User: The target is an OmpA-like domain-containing protein from a Sphingobacteriaceae bacterium: MKTIILFLSIVLVSFQEPKKIQIARVYFAQNSSEILEVNPIDKKTKSQTVLNEFAKRVQSENGGIKLMVCTNFDETNRKKLDDTRLMAVHDALIKSGVTTSIQRQWPHISINLTVHSKSVIEAEKSQIKKDSLKAYNRFVEIKYLPRAK
The starting design is a 94-residue minibinder: SLKELKKKVKTIEDLYYFLAELHEDEDSKAGKKMLLSMQEDMDYFSEEELKKREKIYKKAAFKAADEVGEGKSLEEFFKKFAELLEKELKKAKQ

Predicted complex (target, then binder):
């Protein structure tokens, strides 16, 4: 009985540190501003789970959200695509329960800082792997901003 | 290419997009650091303050492009740009 209690206490302590979502990305297909249901990188994480976790943290702590967008080099109308991807995630966060301010990036600039460069992607000989590398660059990044004081 | 920098860049936003496109073609550690720093400045500063900084950014970038030239790597350009930018920002603070 004491050994079981000690084991449960160790396990409970390990799980009582809540993983507070701080930063995560949701992803898009080429030339689309529709949020993919599943993260194409890890093929596991559901985008709605990410959105719900940010909403939950905002609701409990009253912090803000900052969004950053990225497009890949071979996408068309990238400035418009940046804007519509940011709006899609902004709207999805509100629908998921975010009630505080959402900073969509600097008001006049879409930020396009790719994970994989064009040269790296174009050097890849496998089309399947090339497509996978491109998917890394089509995202909106969501960052939690703790409330100051 | 860098030789089109002076023709295409009027604003700090133009400068950012121009440099980000170059960085897409050729990775640069100094470039990534500079682009993130520019993003932070554009998020932090007012439109009036950004207009003042715009002149400083352009001066540093154009001079870096002239000094490094077309034959050098993007990394060398960004290192020189960061160096000149820091110098100009310190001058403007006085």
Where do they meet?

Expert: Mainly along a target loop from about S110 to S117. Binder helix 2 places Y17 against target S110 and pairs E24 with target R78, while L35 and L36 in helix 3 rest on target L113. All structures and binding effects here are computed rather than measured. Each design is compared with the reference, the best so far.

User: What happens to binding with D to G at position 27?

Expert: It probably improves. This loop residue gives up its hydrogen bond to target S117, but binder D25 and E26 gain backbone hydrogen bonds to target S119 and S117. Glycine's flexibility may let the neighbours settle in. This becomes the reference.

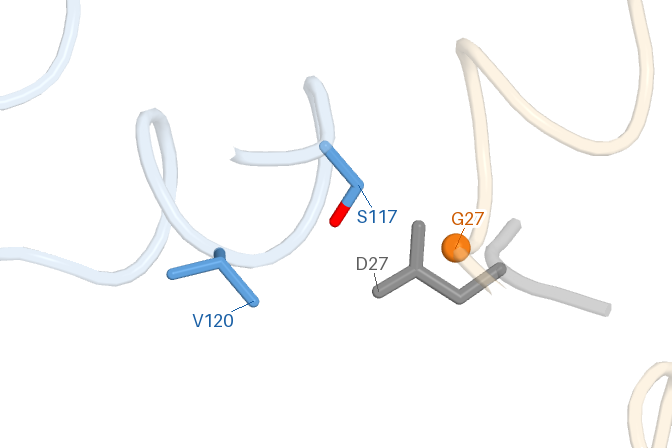
D to G at position 27 near target S117 and V120, with the old side chain gray, the new orange and target residues blue. Here and below, any dashes link polar atoms that lie close in one sampled model; some don't hold up in repeat predictions, and the text doesn't count them.

User: Would G to P at position 27 beat the reference?

Expert: Probably not; it would fall far short. Glycine only grazes target S117, and with proline no reliable pose emerges. The rigid ring may prevent the backbone shape this loop needs.

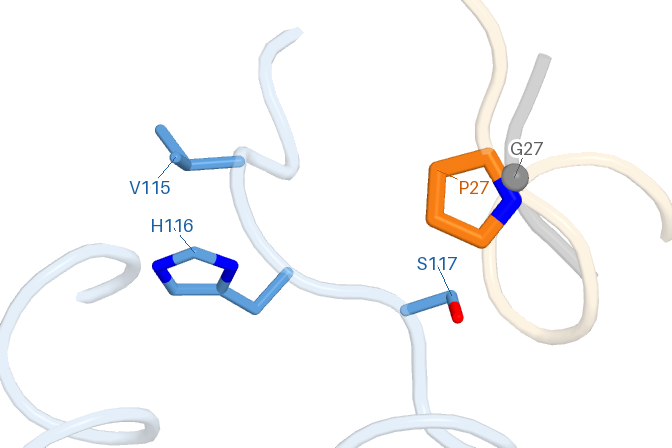
G to P at position 27, laid onto the earlier pose, near target V115, H116 and S117.

User: Do K to S at position 32 and L to Y at position 35 hurt binding?

Expert: Yes, they are predicted to. In helix 3, serine escapes a like charge, target R25, but loses lysine's packing on target L113. Tyrosine only brushes target N112, where leucine packs. The pose shifts and binder L36 leaves L113; either change could be responsible.

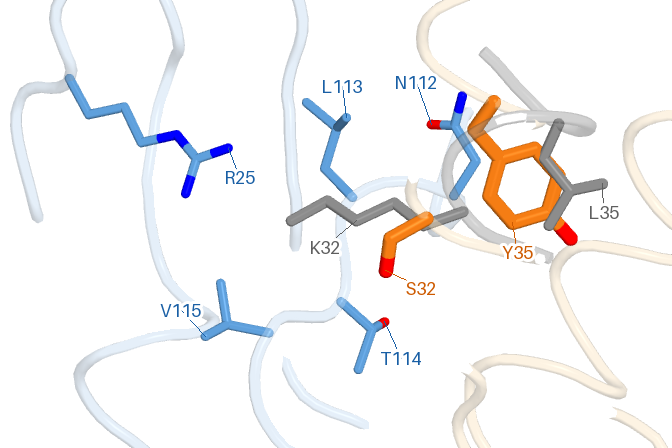
K to S at position 32 and L to Y at position 35, near target R25, N112 and L113.

User: What happens with E to R at position 24 and K to L at position 32?

Expert: Binding probably deteriorates. No dependable pose is found. E24 normally forms a salt bridge with target R78, so arginine would plausibly be repelled, though replacing K32 against target L113 may also matter.

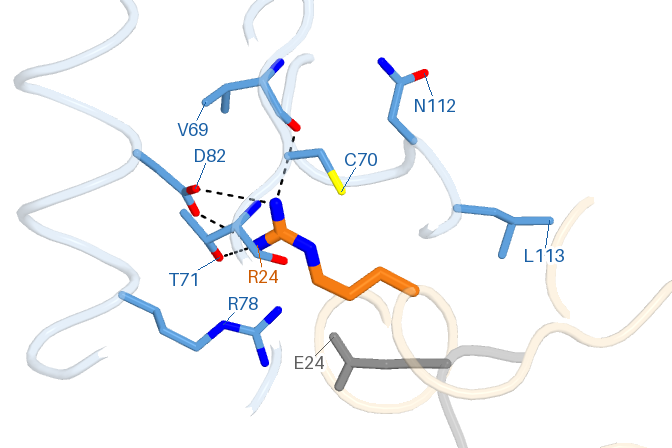
E to R at position 24, near target T71, R78 and D82.

User: Would H to Y at position 23 with E to D at position 24 beat the reference?

Expert: Most likely, yes, by a wide margin. Tyrosine packs on target L113, whereas histidine lies on N112. Aspartate keeps the salt bridge to target R78, trading target F73 and I111 for T114. The pose shifts, bringing binder E13 onto target H108 and I109. The pair shares the credit and joins the reference.

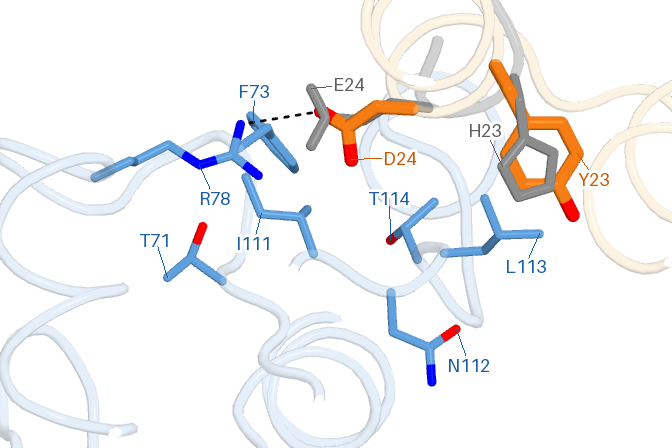
H to Y at position 23 and E to D at position 24, near target R78, L113 and T114.

User: Do Y to F at position 16 and D to N at position 25 hurt?

Expert: Yes, predicted binding suffers badly. Y16 in helix 2 packs on target I109 and L113 and hydrogen-bonds to the I111 backbone. Phenylalanine, lacking the hydroxyl, makes only glancing contact. Asparagine keeps the backbone bond to target S119 but loses that to K118. The hydroxyl may be an anchor, though it isn't tested alone.

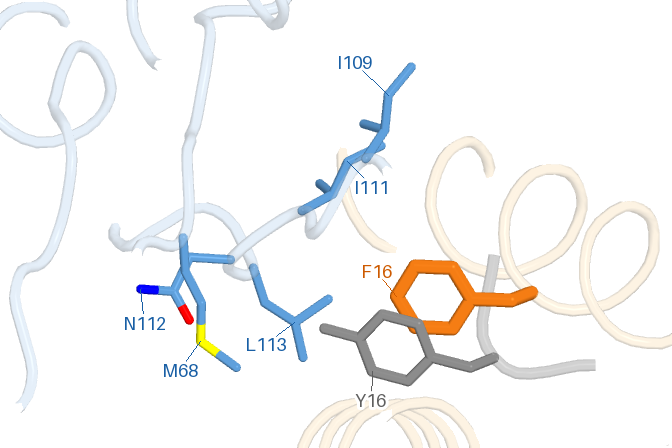
Y to F at position 16, near target I109, I111 and L113.

User: What happens with D to E at position 24 and L to F at position 85?

Expert: Binding probably improves. The longer glutamate reaches target F73 while keeping R78 and T114. Position 85, in helix 5, has no stable target contact either way, so any contribution is presumably indirect. Both changes are carried forward.

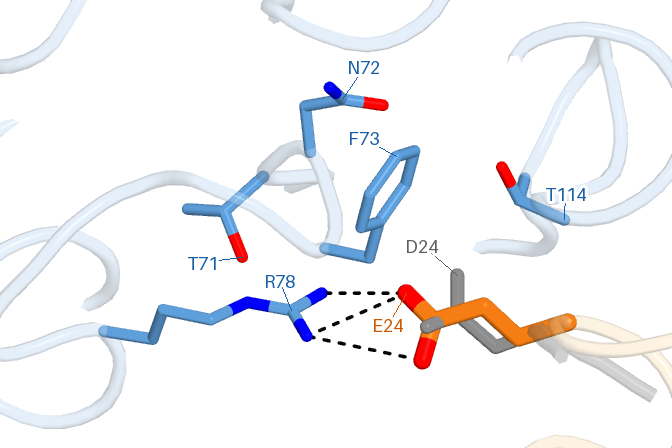
D to E at position 24, near target F73, R78 and T114.

User: Would E to A at position 47 beat the reference?

Expert: Probably not; they'd be even. Alanine drops a hydrogen bond from helix 4 to target H108, which suggests that bond is dispensable. The reference keeps E47.

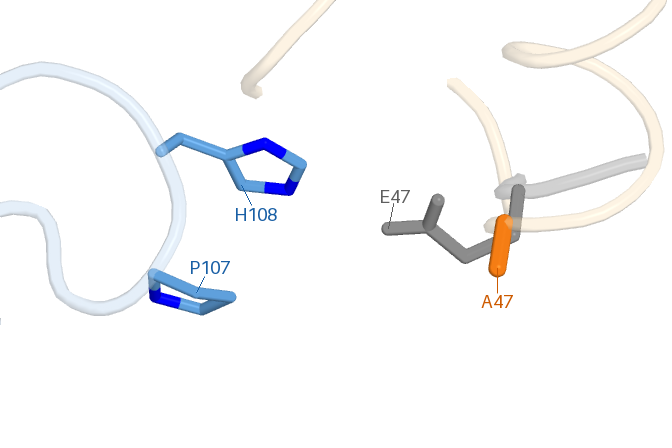
E to A at position 47, near target P107 and H108.

User: Does L to K at position 36 hurt?

Expert: Yes, severely, by prediction. Lysine still packs on target L113 and adds a salt bridge to target E141, but binder E13 leaves target H108 and I109. The new charge pair apparently cannot repay the disturbed fit.

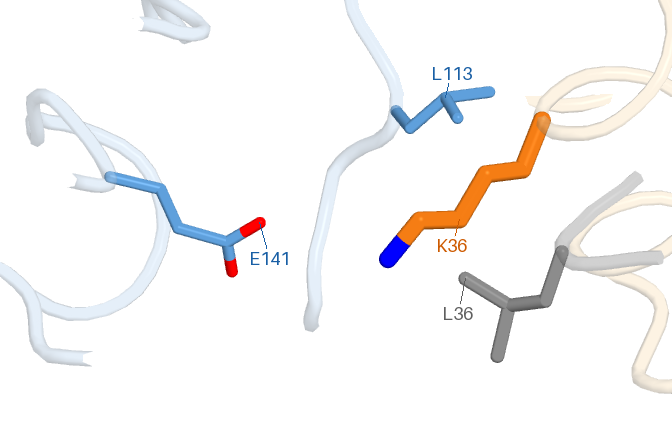
L to K at position 36, near target L113 and E141.

User: What happens with Y to E at position 16 and L to E at position 35?

Expert: Binding probably deteriorates sharply. Both original residues pack on target L113. The glutamates leave it in a different pose, E16 hydrogen-bonding to target H108's backbone and E35 to target S110. Charged groups likely suit that greasy patch poorly.

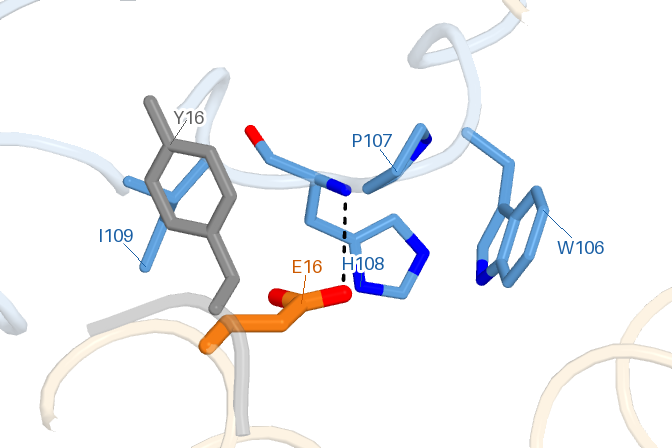
Y to E at position 16, with the old binder laid onto the new pose, near target H108 and I109.

User: Would Y to I at position 23 with E to R at position 47 beat the reference?

Expert: Probably not; it would trail badly. Isoleucine loses tyrosine's packing on target L113, and arginine loses the bond to target H108. Since alanine is tolerated at 47, position 23 is the likelier cause, though arginine could do its own harm.

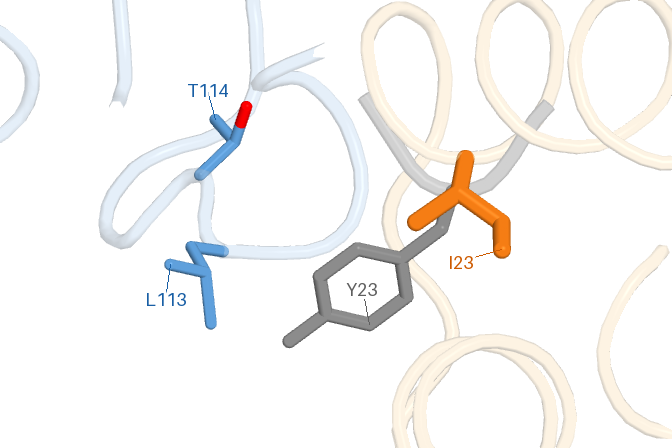
Y to I at position 23, near target L113 and T114.

User: Do D to E at position 25 and E to Y at position 40 hurt?

Expert: Yes, the prediction is weaker binding. E25 keeps its bonds to target S119 and adds a salt bridge to K118, while position 40 has no lasting contact either way. However, binder D43 loses target K143 and binder E47 loses target H108, which may offset the gain.

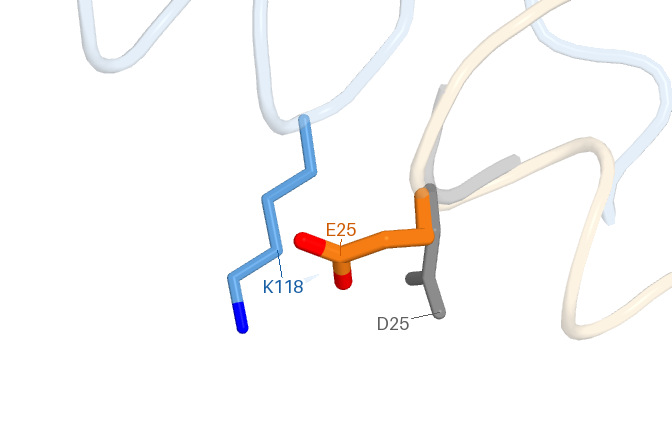
D to E at position 25, near target K118.

User: What happens with E to F at position 13 and E to N at position 47?

Expert: Binding probably worsens greatly. Phenylalanine keeps target I109, but both hydrogen bonds to target H108 disappear, and binder Y16 loses its grip on target I111 and L113. Given alanine's result at 47, losing E13 may matter more.

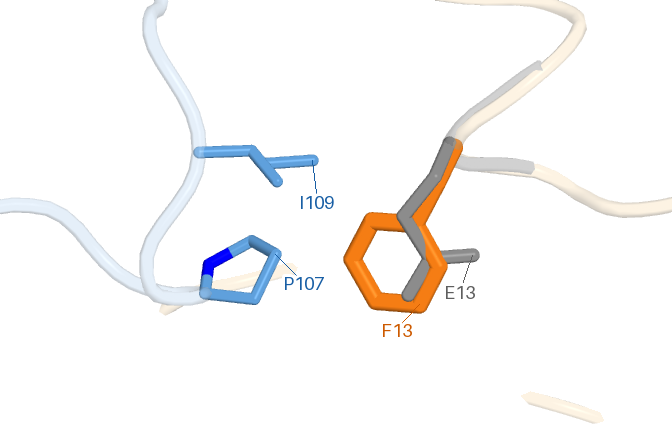
E to F at position 13, with the old binder laid onto the new pose, near target P107 and I109.

User: Would Y to F at position 23 beat the reference?

Expert: Probably not; it would be far behind. The ring moves from target L113 to I111, N112 and T114, the pose shifts, and binder E13 loses target H108 and I109. Only the hydroxyl differs, so it seems to help set the pose, though the contacts don't show how.

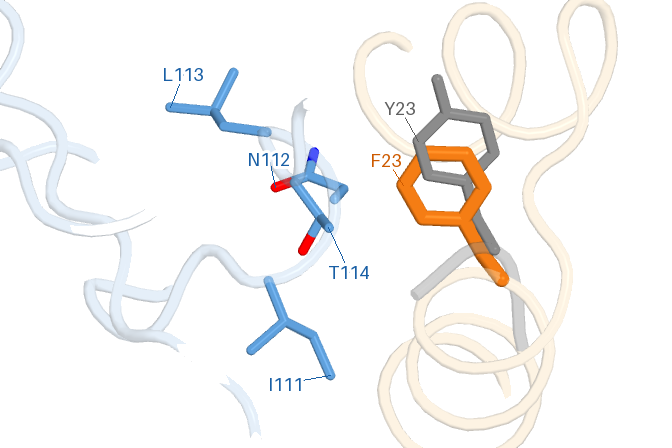
Y to F at position 23, near target I111, N112, L113 and T114.

User: Does Q to V at position 39 hurt?

Expert: Yes, a large loss is predicted. Glutamine in helix 3 packs on target M68 and hydrogen-bonds to N112. Valine, short and nonpolar, does neither and meets target Q105 instead. Binder E13, Y16 and Y17 also lose packing, suggesting Q39 helps align the interface.

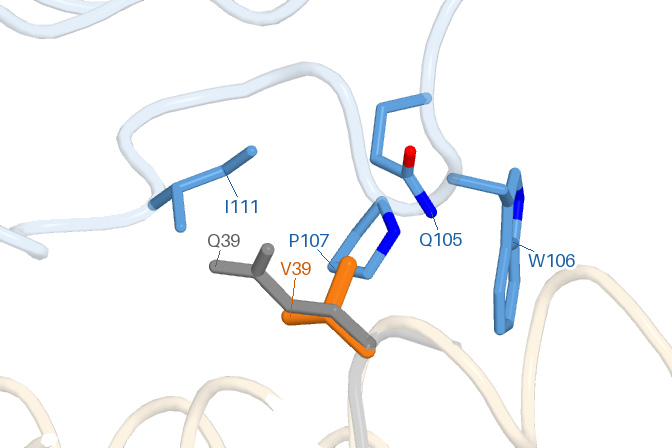
Q to V at position 39, with the old binder laid onto the new pose, near target Q105 and W106.

User: On the current reference, what happens with Y to F at position 16 and D to N at position 25?

Expert: Binding probably drops steeply again. Phenylalanine packs on target I111 but loses the hydrogen bond there, along with I109 and L113. Asparagine retains only part of the bonding to target S119, and binder Q39 lets go of target N112.

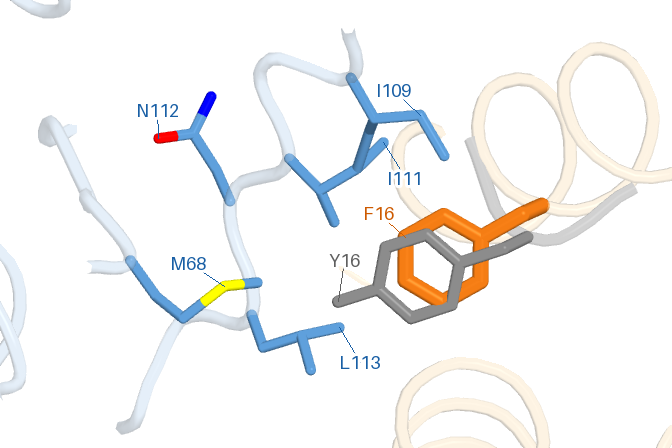
Y to F at position 16, near target M68, I111 and N112.

User: Would E to M at position 24 with Q to T at position 39 beat the reference?

Expert: Probably not; it would fall far short. No trustworthy pose appears. Methionine cannot form the salt bridge to target R78, and threonine may be too short to span target M68 and N112.

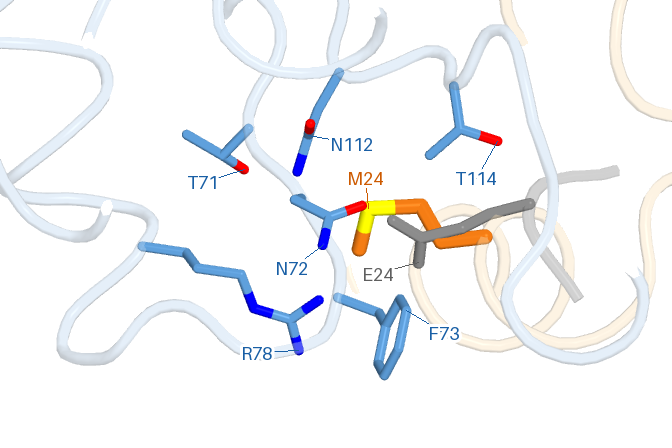
E to M at position 24, near target F73, R78 and T114.

User: Which design is best overall, and what does this target want?

Expert: The best carries H to Y at position 23, D to G at position 27 and L to F at position 85, with E24 restored: SLKELKKKVKTIEDLYYFLAELYEDEGSKAGKKMLLSMQEDMDYFSEEELKKREKIYKKAAFKAADEVGEGKSLEEFFKKFAELFEKELKKAKQ

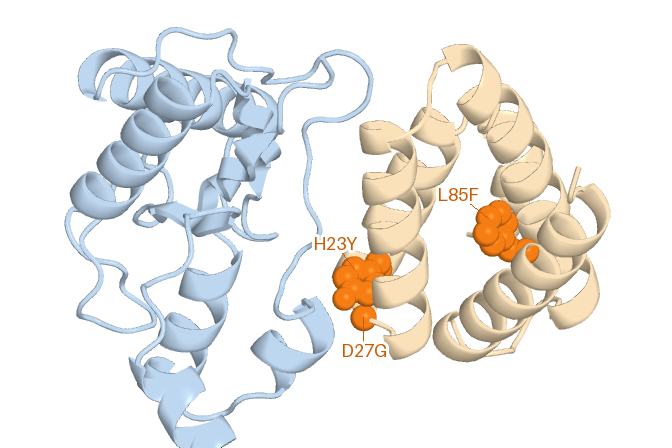
The final complex, target pale blue and binder pale orange, with side chains that differ from the start as orange spheres.

Expert: It is predicted to bind far better than the start, with a confidently modelled interface. The predictions favor tyrosines at binder positions 16 and 23 and leucines at 35 and 36 around target L113, with Y17 on target I109 and I111. They favor an acid at 24 for target R78, E13 for target H108, Q39 for target M68 and N112, and glycine at 27, near D25's backbone bonds to target S119. Binder D43 pairs with target K66 and K143, while E47 appears optional.

They disfavor proline at 27, phenylalanine at 23, valine at 39 and lysine at 36. From paired changes, and so less certainly, they also argue against removing the acids at 13 and 24 or the hydroxyl at 16, and against acids at 16 and 35.